Designing a nanobody against Toxin Doc

The site considered here on Toxin Doc poses a problem of mixed chemistry. Aromatic and aliphatic side chains lie among acids and bases, across helices, strands and loops. A binder has to cover the oily patches without burying polar groups that it cannot pair.

The target sequence is: MIGSKKEKSITQRRYSMEKFIVKRIIEIHDDIIKEYGGTSGLLTQGTLELLVYKVNREKDVFKQAALTLHTIAAQHPFFDGNKRTAFATAENILRDAGYYLHVDDDEVVNLMQKIAEYKCIVKTIEKWIREKAKATSGPIF

The starting binder, a nanobody, is: DVQLVESGGGLVQPGGSLRLSCAASESISSFYLMAWYRQGPGEQRELVAVITMFGFTNYADSVKGRFTISRDNAKNMVYLLMSNLRPEDTAVYYCNRYNSEPWGQGTQVTVSS

The two are predicted to dock like this:
Amino acid sequence: MIGSKKEKSITQRRYSMEKFIVKRIIEIHDDIIKEYGGTSGLLTQGTLELLVYKVNREKDVFKQAALTLHTIAAQHPFFDGNKRTAFATAENILRDAGYYLHVDDDEVVNLMQKIAEYKCIVKTIEKWIREKAKATSGPIF
Amino acid sequence: DVQLVESGGGLVQPGGSLRLSCAASESISSFYLMAWYRQGPGEQRELVAVITMFGFTNYADSVKGRFTISRDNAKNMVYLLMSNLRPEDTAVYYCNRYNSEPWGQGTQVTVSS
């Protein structure tokens, strides 16, 4: 539960985050299907559990986002909407850390296709994220 | 080629409000970024607000707390709700997909007493 003081929300995330993160990914996926169509359904919960485990042990938010993009887009834990869910989840991780991705459509489509085809490793994705991430409190370029 | 048509501008008093609209000729649901830009007299076009396909928004510091961008994918519409308008908000406002050609004609907003 998030109260009126945001510091408590952030602190509460530090405990028991694995199930909260999995549930959050599923919630994002449900929103994606509602907005864009497709068949709802989780095919491999183990993929999401392993992702949450890895992300919770990683301190670097850009690597957290890169792991998320790679795992969901390449391993297809859902019936539909894996690319969109991957991107929305990574965007959520970055937003919570004060960043957003400032990129055009073609670049997003091209990257996500390469990931889904196993043509882009986590290190390359992380570098891309660092280059495209902008602070939410800074100037827009 | 997607065509974006801006509307809703006009003359308004300082402190007033306007809602700008952007109608798209194609479905916007697959467009990652939609944005509003503005260009004042003799100035370069500047980014004012962005909204991602997933609803995440960001704003230029000069308009934070006063402007709200939104998108309605079902109607192929992007909006800019402007409140507490100031003379320095006077500009031609443009809707665009992340600084992509071609630009529309824009809609004039004039804030003057």
């Amino acid at each position: 539960m998030i109260g009126s003081k945001k510091e408590k929300s952030i602190t509460q995330r530090r405990y028991s985050m694995e199930k909260f993160i999995v549930k959050r990914i599923i919630e994002i996926h449900d929103d994606i299907i509602k907005e864009y169509g497709g068949t709802s359904g989780l095919l491999t919960q183990g993929t999401l559990e392993l992702l949450v485990y890895k992300v919770n042990r990683e301190k670097d938010v850009f690597k957290q986002a890169a792991l998320t993009l790679h795992t969901i887009a390449a391993q297809h834990p859902f019936f539909d909407g894996n690319k969109r869910t991957a991107f929305a989840t990574a965007e959520n991780i970055l937003r919570d850390a004060g960043y957003y991705l400032h990129v055009d459509d073609d670049e997003v489509v091209n990257l996500m296709q390469k990931i889904a085809e196993y043509k882009c490793i986590v290190k390359t994705i992380e570098k891309w994220i660092r280059e495209k991430a902008k602070a939410t409190s800074g100037p827009i370029f | 080629d997607v065509q974006l048509v801006e509307s809703g501008g006009g003359l308004v008093q300082p402190g007033g409000s306007l809602r700008l609209s952007c109608a798209a000729s194609e479905s916007i649901s697959s467009f990652y970024l939609m944005a509003w830009y503005r260009q004042g007299p003799g100035e370069q076009r500047e980014l004012v607000a962005v909204i991602t396909m997933f609803g995440f928004t960001n704003y230029a510091d000069s308009v934070k707390g006063r402007f709200t961008i939104s998108r309605d994918n079902a109607k192929n519409m992007v909006y800019l709700l402007m409140s507490n308008l100031r003379p320095e908000d006077t500009a031609v406002y443009y809707c665009n997909r992340y600084n992509s050609e071609p630009w529309g004609q824009g809609t004039q907003v004039t804030v003057s007493s």

The structures and binding outcomes that follow are all predictions, with no experiment behind them. Residues are numbered sequentially along each chain, without an antibody numbering scheme, and CDR1, CDR2 and CDR3 are the binder's variable loops. Each round mutates the current lead, meaning the best binder so far. At first this is the starting sequence, which cannot be placed reliably on the target.

Round 1 changes phenylalanine 31 to leucine in CDR1, with threonine 52 to isoleucine and tyrosine 59 to threonine in CDR2. None of the old residues has a known partner. The variant is predicted to engage the target less strongly than the current lead. Its placement is also uncertain, so no contacts explain the decline.

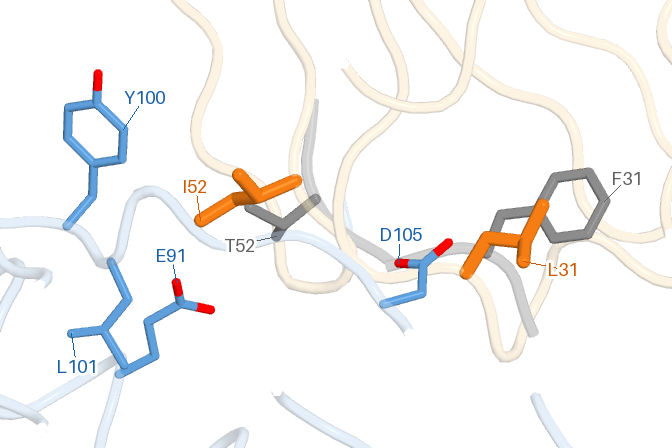
Positions 31 and 52 (to leucine and isoleucine) near target Glu91, Tyr100, Leu101 and Asp105, with old side chains gray, new ones orange and target residues blue. Throughout, dashed lines are the polar contacts of just the one model drawn; the text counts only contacts that most of the models share.

Round 2 changes leucine 33 to valine in CDR1, phenylalanine 54 to proline in CDR2 and arginine 97 to histidine in CDR3, again with no established contacts. In the prediction, this binder underperforms the current lead. It too lacks a dependable binding mode, and the three effects cannot be separated.

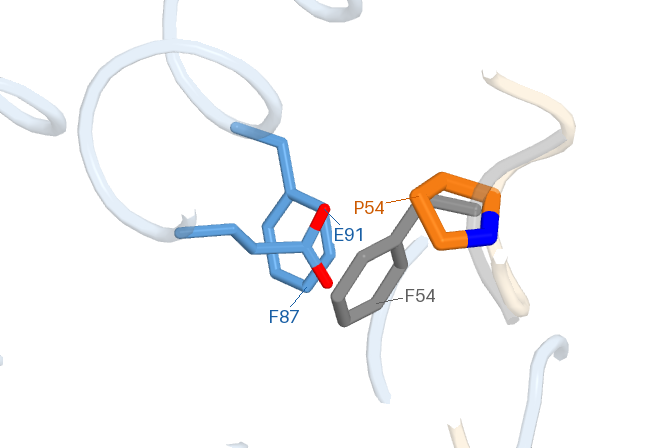
Phenylalanine 54 to proline near target Phe87 and Glu91, with the old binder overlaid on the new pose.

Round 3 changes leucine 33 to isoleucine, phenylalanine 56 to valine in CDR2 and tyrosine 98 to leucine in CDR3, all still without defined partners. The combination is expected to raise affinity greatly, and it becomes the current lead. A credible interface appears: Ile33 rests against target Tyr100, Val56 against target Glu91, and Leu98 along the target loop of His102, Val103 and Asp104. Compact aliphatic groups may let the surfaces meet more closely, though this round cannot credit any single mutation.

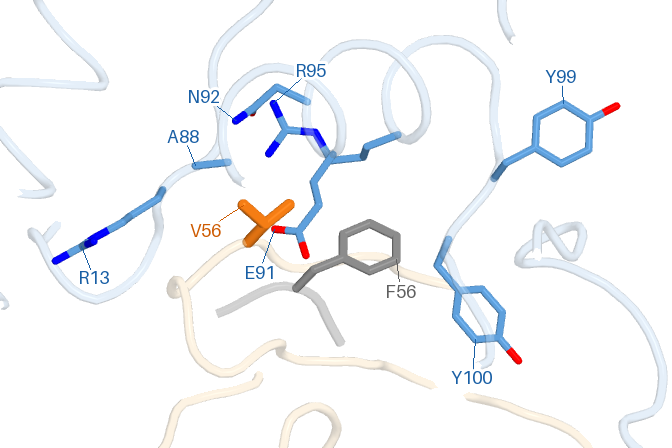
Phenylalanine 56 to valine among target residues including Ala88, Glu91, Arg95 and Tyr100.

Round 4 changes arginine 97 to phenylalanine. The arginine forms a salt bridge with target Asp105. The variant is computed to bind far less strongly than the current lead, and it no longer docks convincingly. A neutral ring cannot replace a positive charge, so the lost ion pair is the likely cause.

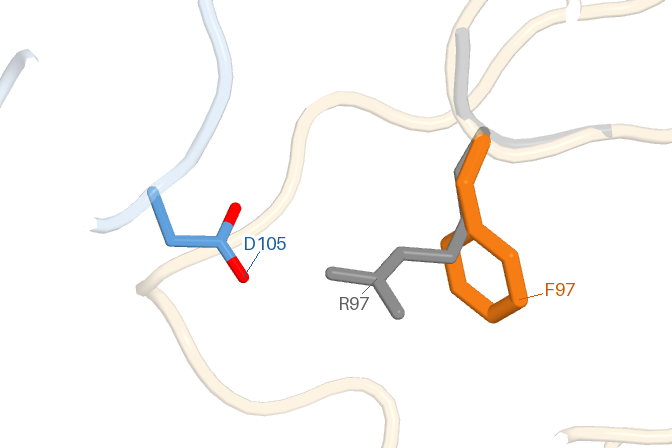
Arginine 97 to phenylalanine beside target Asp105, overlaid on the earlier pose.

Round 5 changes isoleucine 33, which lies against target Tyr100, to asparagine. As modelled, the binder underperforms the current lead. It shifts on the target, and Asn33 hydrogen bonds to the backbone of target Leu101 and Val103. New hydrogen bonds are not automatically a gain: an amide must shed water to make them, and here they apparently do not repay the lost nonpolar contact.

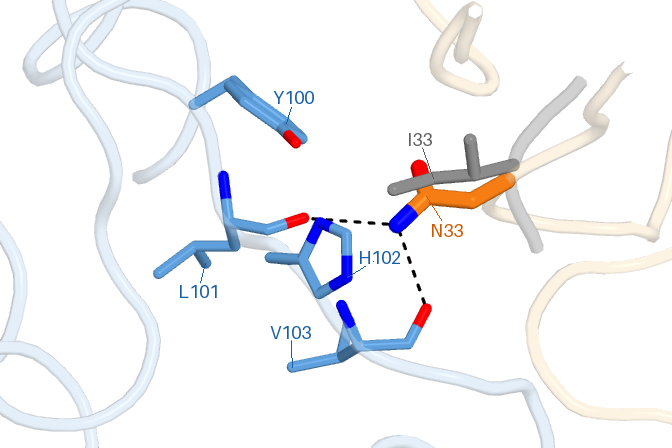
Isoleucine 33 to asparagine beside target Tyr100, Leu101, His102 and Val103.

Round 6 changes threonine 57 to arginine in CDR2, where the threonine only grazes target Arg95. The mutation is expected to lower affinity. Arg57 makes the same marginal contact, so the contacts do not explain the result, although a positive charge near a target arginine may be unfavorable.

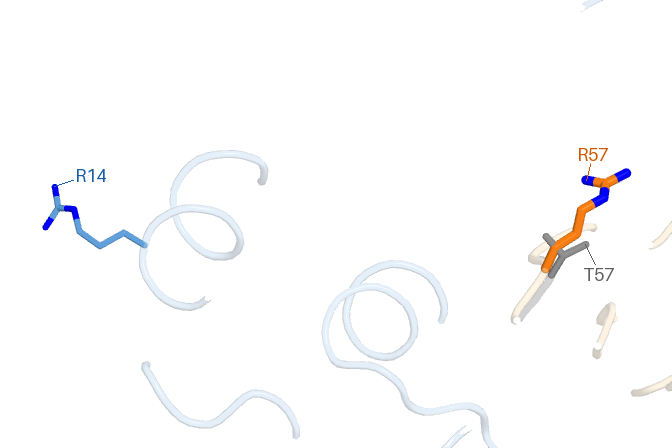
Threonine 57 to arginine, shown with target Arg14.

Round 7 changes isoleucine 33 to threonine, phenylalanine 54 to valine and asparagine 58 to arginine. Ile33 contacts target Tyr100, and Phe54 covers target Arg84, Phe87 and Ala88. Asn58, in CDR2, touches target Arg95 and Tyr100 and hydrogen bonds to target Thr136. The variant is predicted to engage the target far less strongly than the current lead, with no trustworthy placement. Lost hydrophobic surface and charge repulsion are both plausible, but the mutations are confounded.

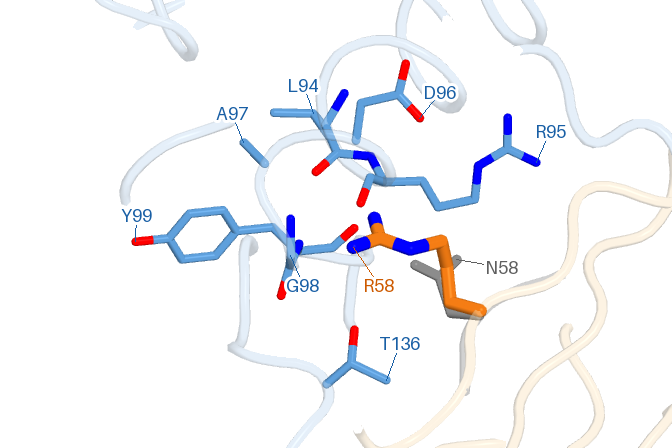
Asparagine 58 to arginine near target Arg95, Tyr99 and Thr136, overlaid on the earlier pose.

Round 8 changes isoleucine 33 to threonine alone, at the contact with target Tyr100. By prediction, the binder falls far short of the current lead and has no settled orientation. Threonine branches like isoleucine but is shorter and carries a hydroxyl, so branching alone seems insufficient. This mutation could account for the previous result by itself.

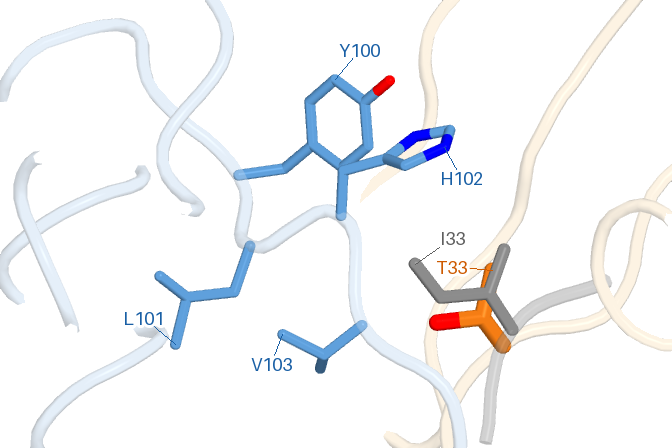
Isoleucine 33 to threonine with target Tyr100, Leu101, His102 and Val103.

Round 9 changes isoleucine 33 to phenylalanine, again opposite target Tyr100. The mutation is expected to lower affinity sharply, and the complex becomes uncertain. Phenylalanine is hydrophobic but probably too bulky. Taken with asparagine and threonine, it suggests that this position selects for both size and nonpolar character.

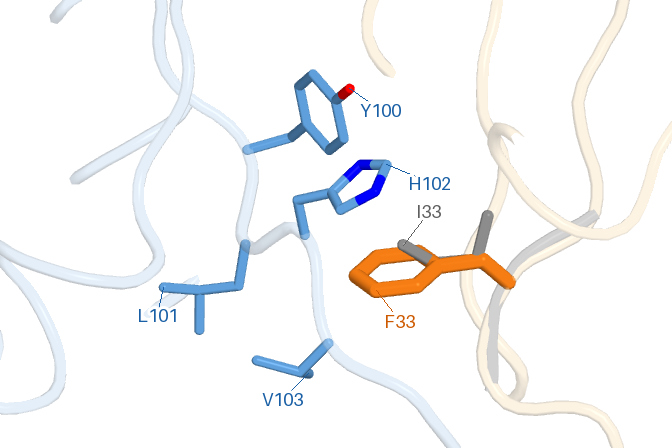
Isoleucine 33 to phenylalanine near target Tyr100 through Val103, overlaid on the earlier pose.

Round 10 changes methionine 53 to leucine in CDR2. The methionine's backbone hydrogen bonds to target Tyr36. The variant is predicted to bind more strongly and takes over as the current lead. Leu53 keeps the same bond, so the contacts leave the gain unexplained. A less flexible side chain may help to hold the loop in shape.

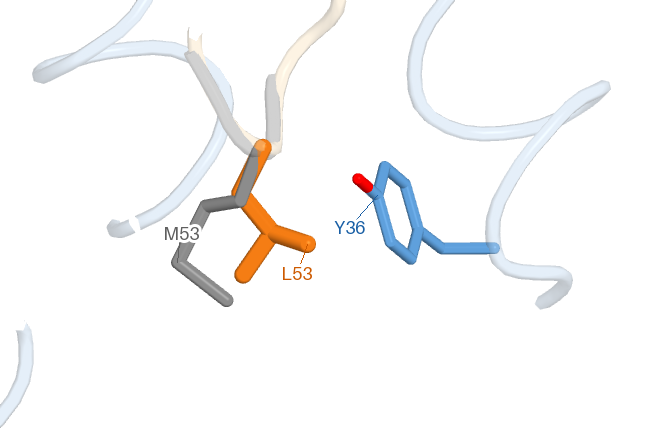
Methionine 53 to leucine beside target Tyr36.

Round 11 changes leucine 53 to glutamine, tyrosine 59 to glutamine and leucine 98 to methionine. Leu53 bonds through its backbone to target Tyr36, and Tyr59 brushes target Thr136. Leu98 lies along target His102, Val103 and Asp104, with a hydrogen bond from its backbone to the histidine. The modelled binder badly underperforms the current lead and cannot be positioned reliably. More flexible side chains may loosen the fit, but no one mutation can be blamed.

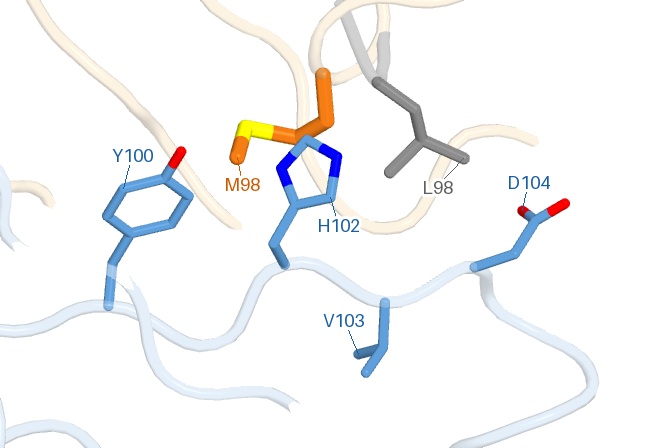
Leucine 98 to methionine near target His102, Val103 and Asp104, overlaid on the earlier pose.

Round 12 changes asparagine 58, here resting against target Arg95, to aspartate. The mutation is expected to raise affinity and is carried into the current lead. Asp58 forms a salt bridge with target Lys134, contacts and hydrogen bonds to target Tyr100, and bonds to both the side chain and backbone of target Ser137. A carboxylate suits this cluster of donors and positive charge, which probably explains the gain.

The whole binder also shifts. Its Ser29 gains a hydrogen bond from the backbone to target Tyr36, and its Tyr32 leaves a packing contact with target Asp105 to meet target Leu101. Binder Tyr37 and Leu47 lose touch with target Ile140 and Tyr100, respectively. Some of the benefit may come from this rearrangement.

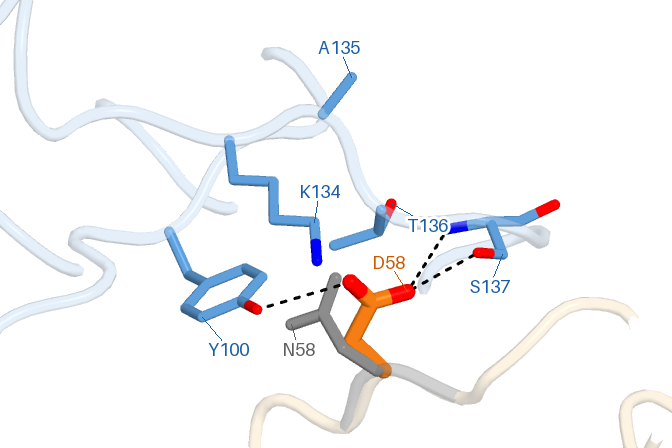
Asparagine 58 to aspartate with target Tyr100, Lys134 and Ser137, the old binder overlaid on the new pose.

Round 13 changes phenylalanine 54 to tyrosine. The phenylalanine contacts target Ile10, Phe87, Ala88 and Glu91, and its backbone hydrogen bonds to target Arg95. The variant is predicted to bind about as strongly as the current lead, which stays in place. Tyr54 keeps the contacts with Phe87, Ala88 and Glu91 but loses the others. Binder Ser29 gains a hydrogen bond to target Glu35, while binder Leu53 and Asn73 lose bonds to target Thr11. The shared ring seems to do the main work, with the other changes roughly balancing.

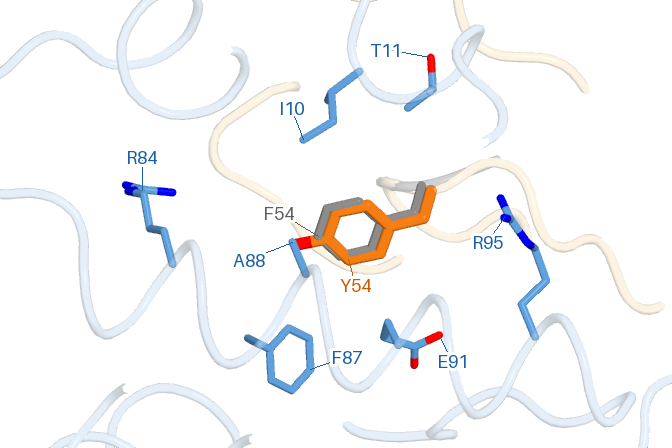
Phenylalanine 54 to tyrosine among target Ile10, Phe87, Ala88, Glu91 and Arg95.

Round 14 changes isoleucine 33 to threonine in the present background, where the isoleucine touches target Tyr100 and His102. The computed binder greatly underperforms the current lead. Thr33 hydrogen bonds to the backbone of target Val103, and binder Thr52 and Leu53 gain contacts with target Glu91 and Tyr36, respectively. However, binder Ser29 loses its bond to target Tyr36, and binder Tyr32 lets go of target Leu101. Again, a polar bond appears to be a poor substitute for the isoleucine's fit.

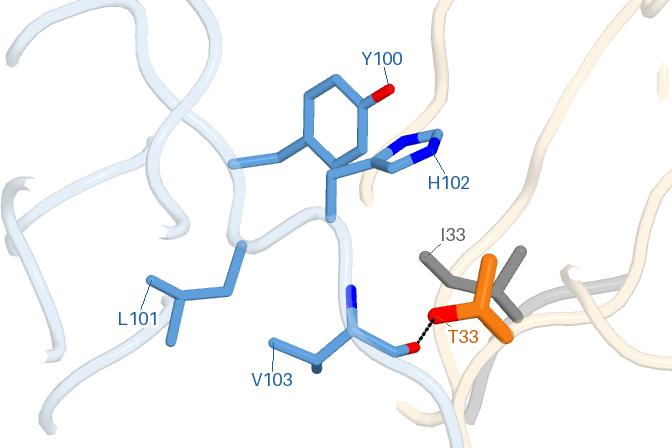
Isoleucine 33 to threonine alongside target Tyr100, Leu101, His102 and Val103.

Round 15 changes serine 29 to aspartate and tyrosine 32 to aspartate in CDR1, and threonine 57 to asparagine. Ser29 touches and bonds to target Tyr36, while Thr57 skims target Thr136. Tyr32 nestles among target Phe87, Glu91, Leu101 and Val103, hydrogen bonding to Glu91, to the Leu101 backbone and, through its own backbone, to Asp105. The combination is expected to lower affinity severely, and no credible complex emerges. Replacing that ring with a negative charge near target acids is a likely cause, though it is not isolated.

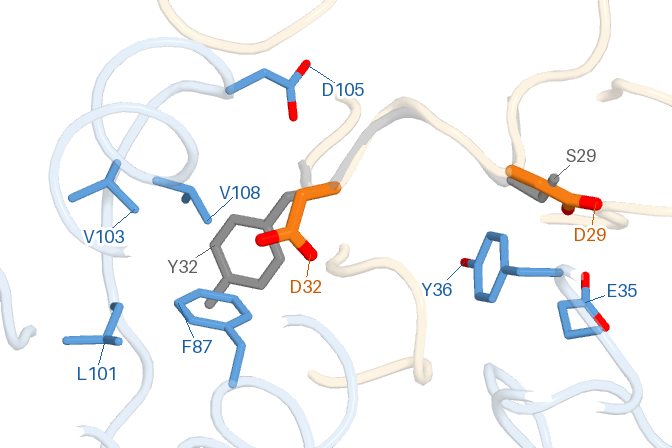
Serine 29 and tyrosine 32 to aspartate near target Tyr36, Phe87, Leu101 and Asp105, overlaid on the earlier pose.

Round 16 changes phenylalanine 31 to histidine, isoleucine 33 to tyrosine and aspartate 58 to threonine. Phe31 is at the edge of target Asp105, Ile33 meets target Tyr100 and His102, and Asp58 links target Tyr100, Lys134 and Ser137. The variant is predicted to engage the target far less strongly than the current lead, and its orientation is unresolved. Either crowding at position 33 or the missing charge at 58 could be responsible.

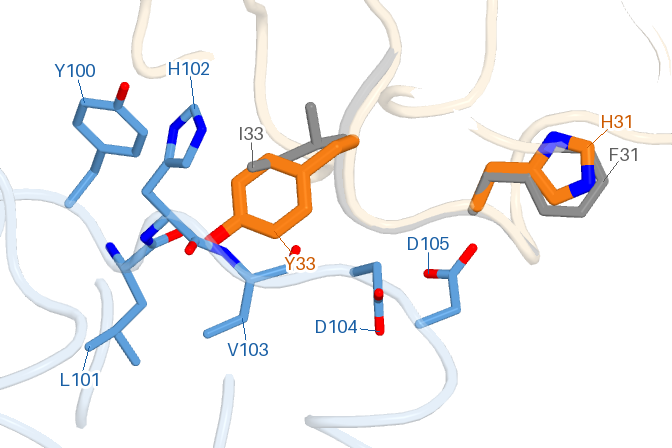
Phenylalanine 31 to histidine and isoleucine 33 to tyrosine near target Tyr100 through Asp105, overlaid on the earlier pose.

Round 17 changes phenylalanine 31 to glutamine, tyrosine 32 to valine and arginine 97 to histidine. Phe31 scarcely reaches target Asp105, Tyr32 fills the space around target Phe87, Glu91, Leu101 and Val103, and Arg97 pairs with target Asp105. In the prediction, the binder trails the current lead by a wide margin and docks unreliably. Valine lacks the ring and hydroxyl, and histidine is short and mostly neutral, so either loss may matter.

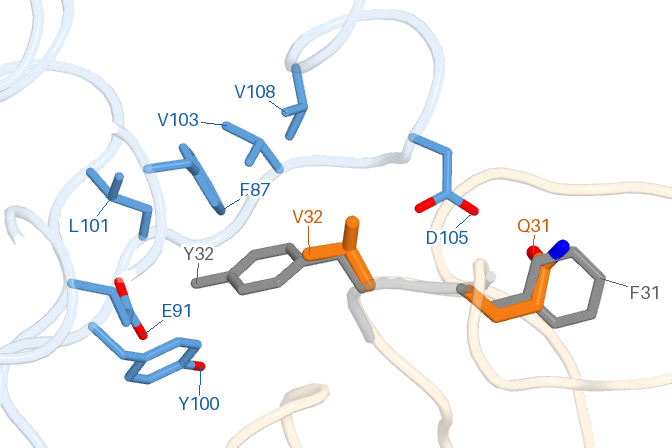
Phenylalanine 31 to glutamine and tyrosine 32 to valine near target Phe87, Glu91, Leu101 and Asp105, overlaid on the earlier pose.

Round 18 changes leucine 98, lying along target His102, Val103 and Asp104, back to tyrosine. The mutation is expected to lower affinity substantially. Tyr98 touches and hydrogen bonds to His102 but misses the rest of that loop. The binder shifts, and its Leu53 and Phe54 lose contacts with target Ile10, Thr11 and Arg95. The larger ring probably displaces the binder, which suggests that Leu98 contributes to the gain in round 3.

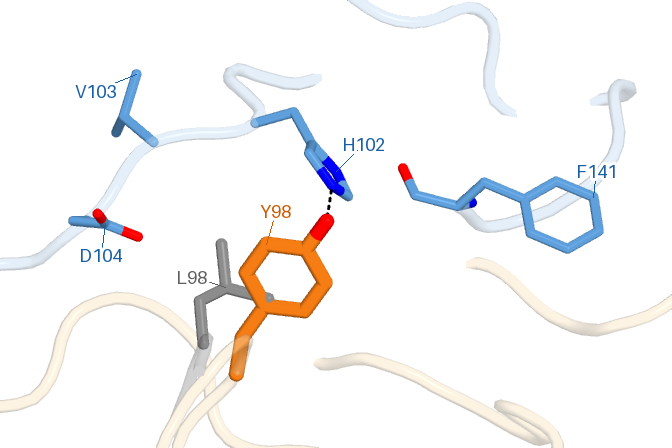
Leucine 98 to tyrosine with target His102, Val103, Asp104 and Phe141.

The best design overall comes from round 12. It carries Ile33, Leu53, Val56, Asp58 and Leu98, has a confidently modelled interface, and is predicted to bind far better than the start.

Its sequence is: DVQLVESGGGLVQPGGSLRLSCAASESISSFYIMAWYRQGPGEQRELVAVITLFGVTDYADSVKGRFTISRDNAKNMVYLLMSNLRPEDTAVYYCNRLNSEPWGQGTQVTVSS

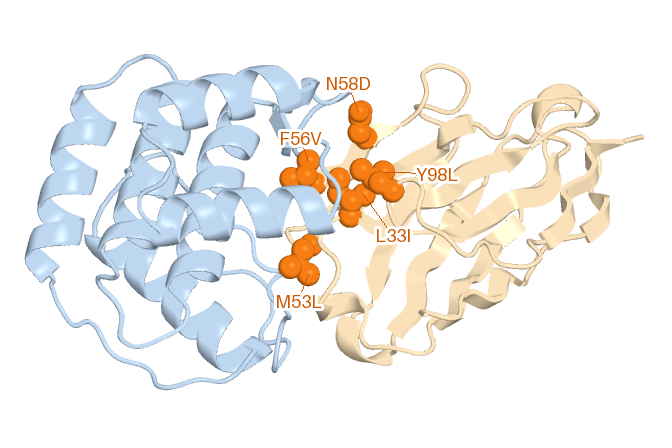
The final complex, with the target pale blue, the binder pale orange and side chains that differ from the start as orange spheres.

The predictions favor a closely fitted nonpolar center with complementary charges around it. They prefer isoleucine at binder position 33, against target Tyr100 and His102, and leucine at 98, along the target loop from His102 to Asp104. Binder Val50, Thr52 and Val56 also surround target Tyr100. Leucine is preferred to methionine at 53, and either phenylalanine or tyrosine serves at 54, over target Phe87 and Ala88. Binder Tyr32, between target Glu91 and Leu101, looks worth keeping, although it is never mutated alone.

For charge, the predictions favor arginine at 97 facing target Asp105 and aspartate at 58 facing target Lys134 and Ser137. They disfavor polar or aromatic replacements at 33, tyrosine at 98, arginine at 57, and giving up the salt bridge at 97. On this surface, a new hydrogen bond is not expected to make up for a lost hydrophobic fit.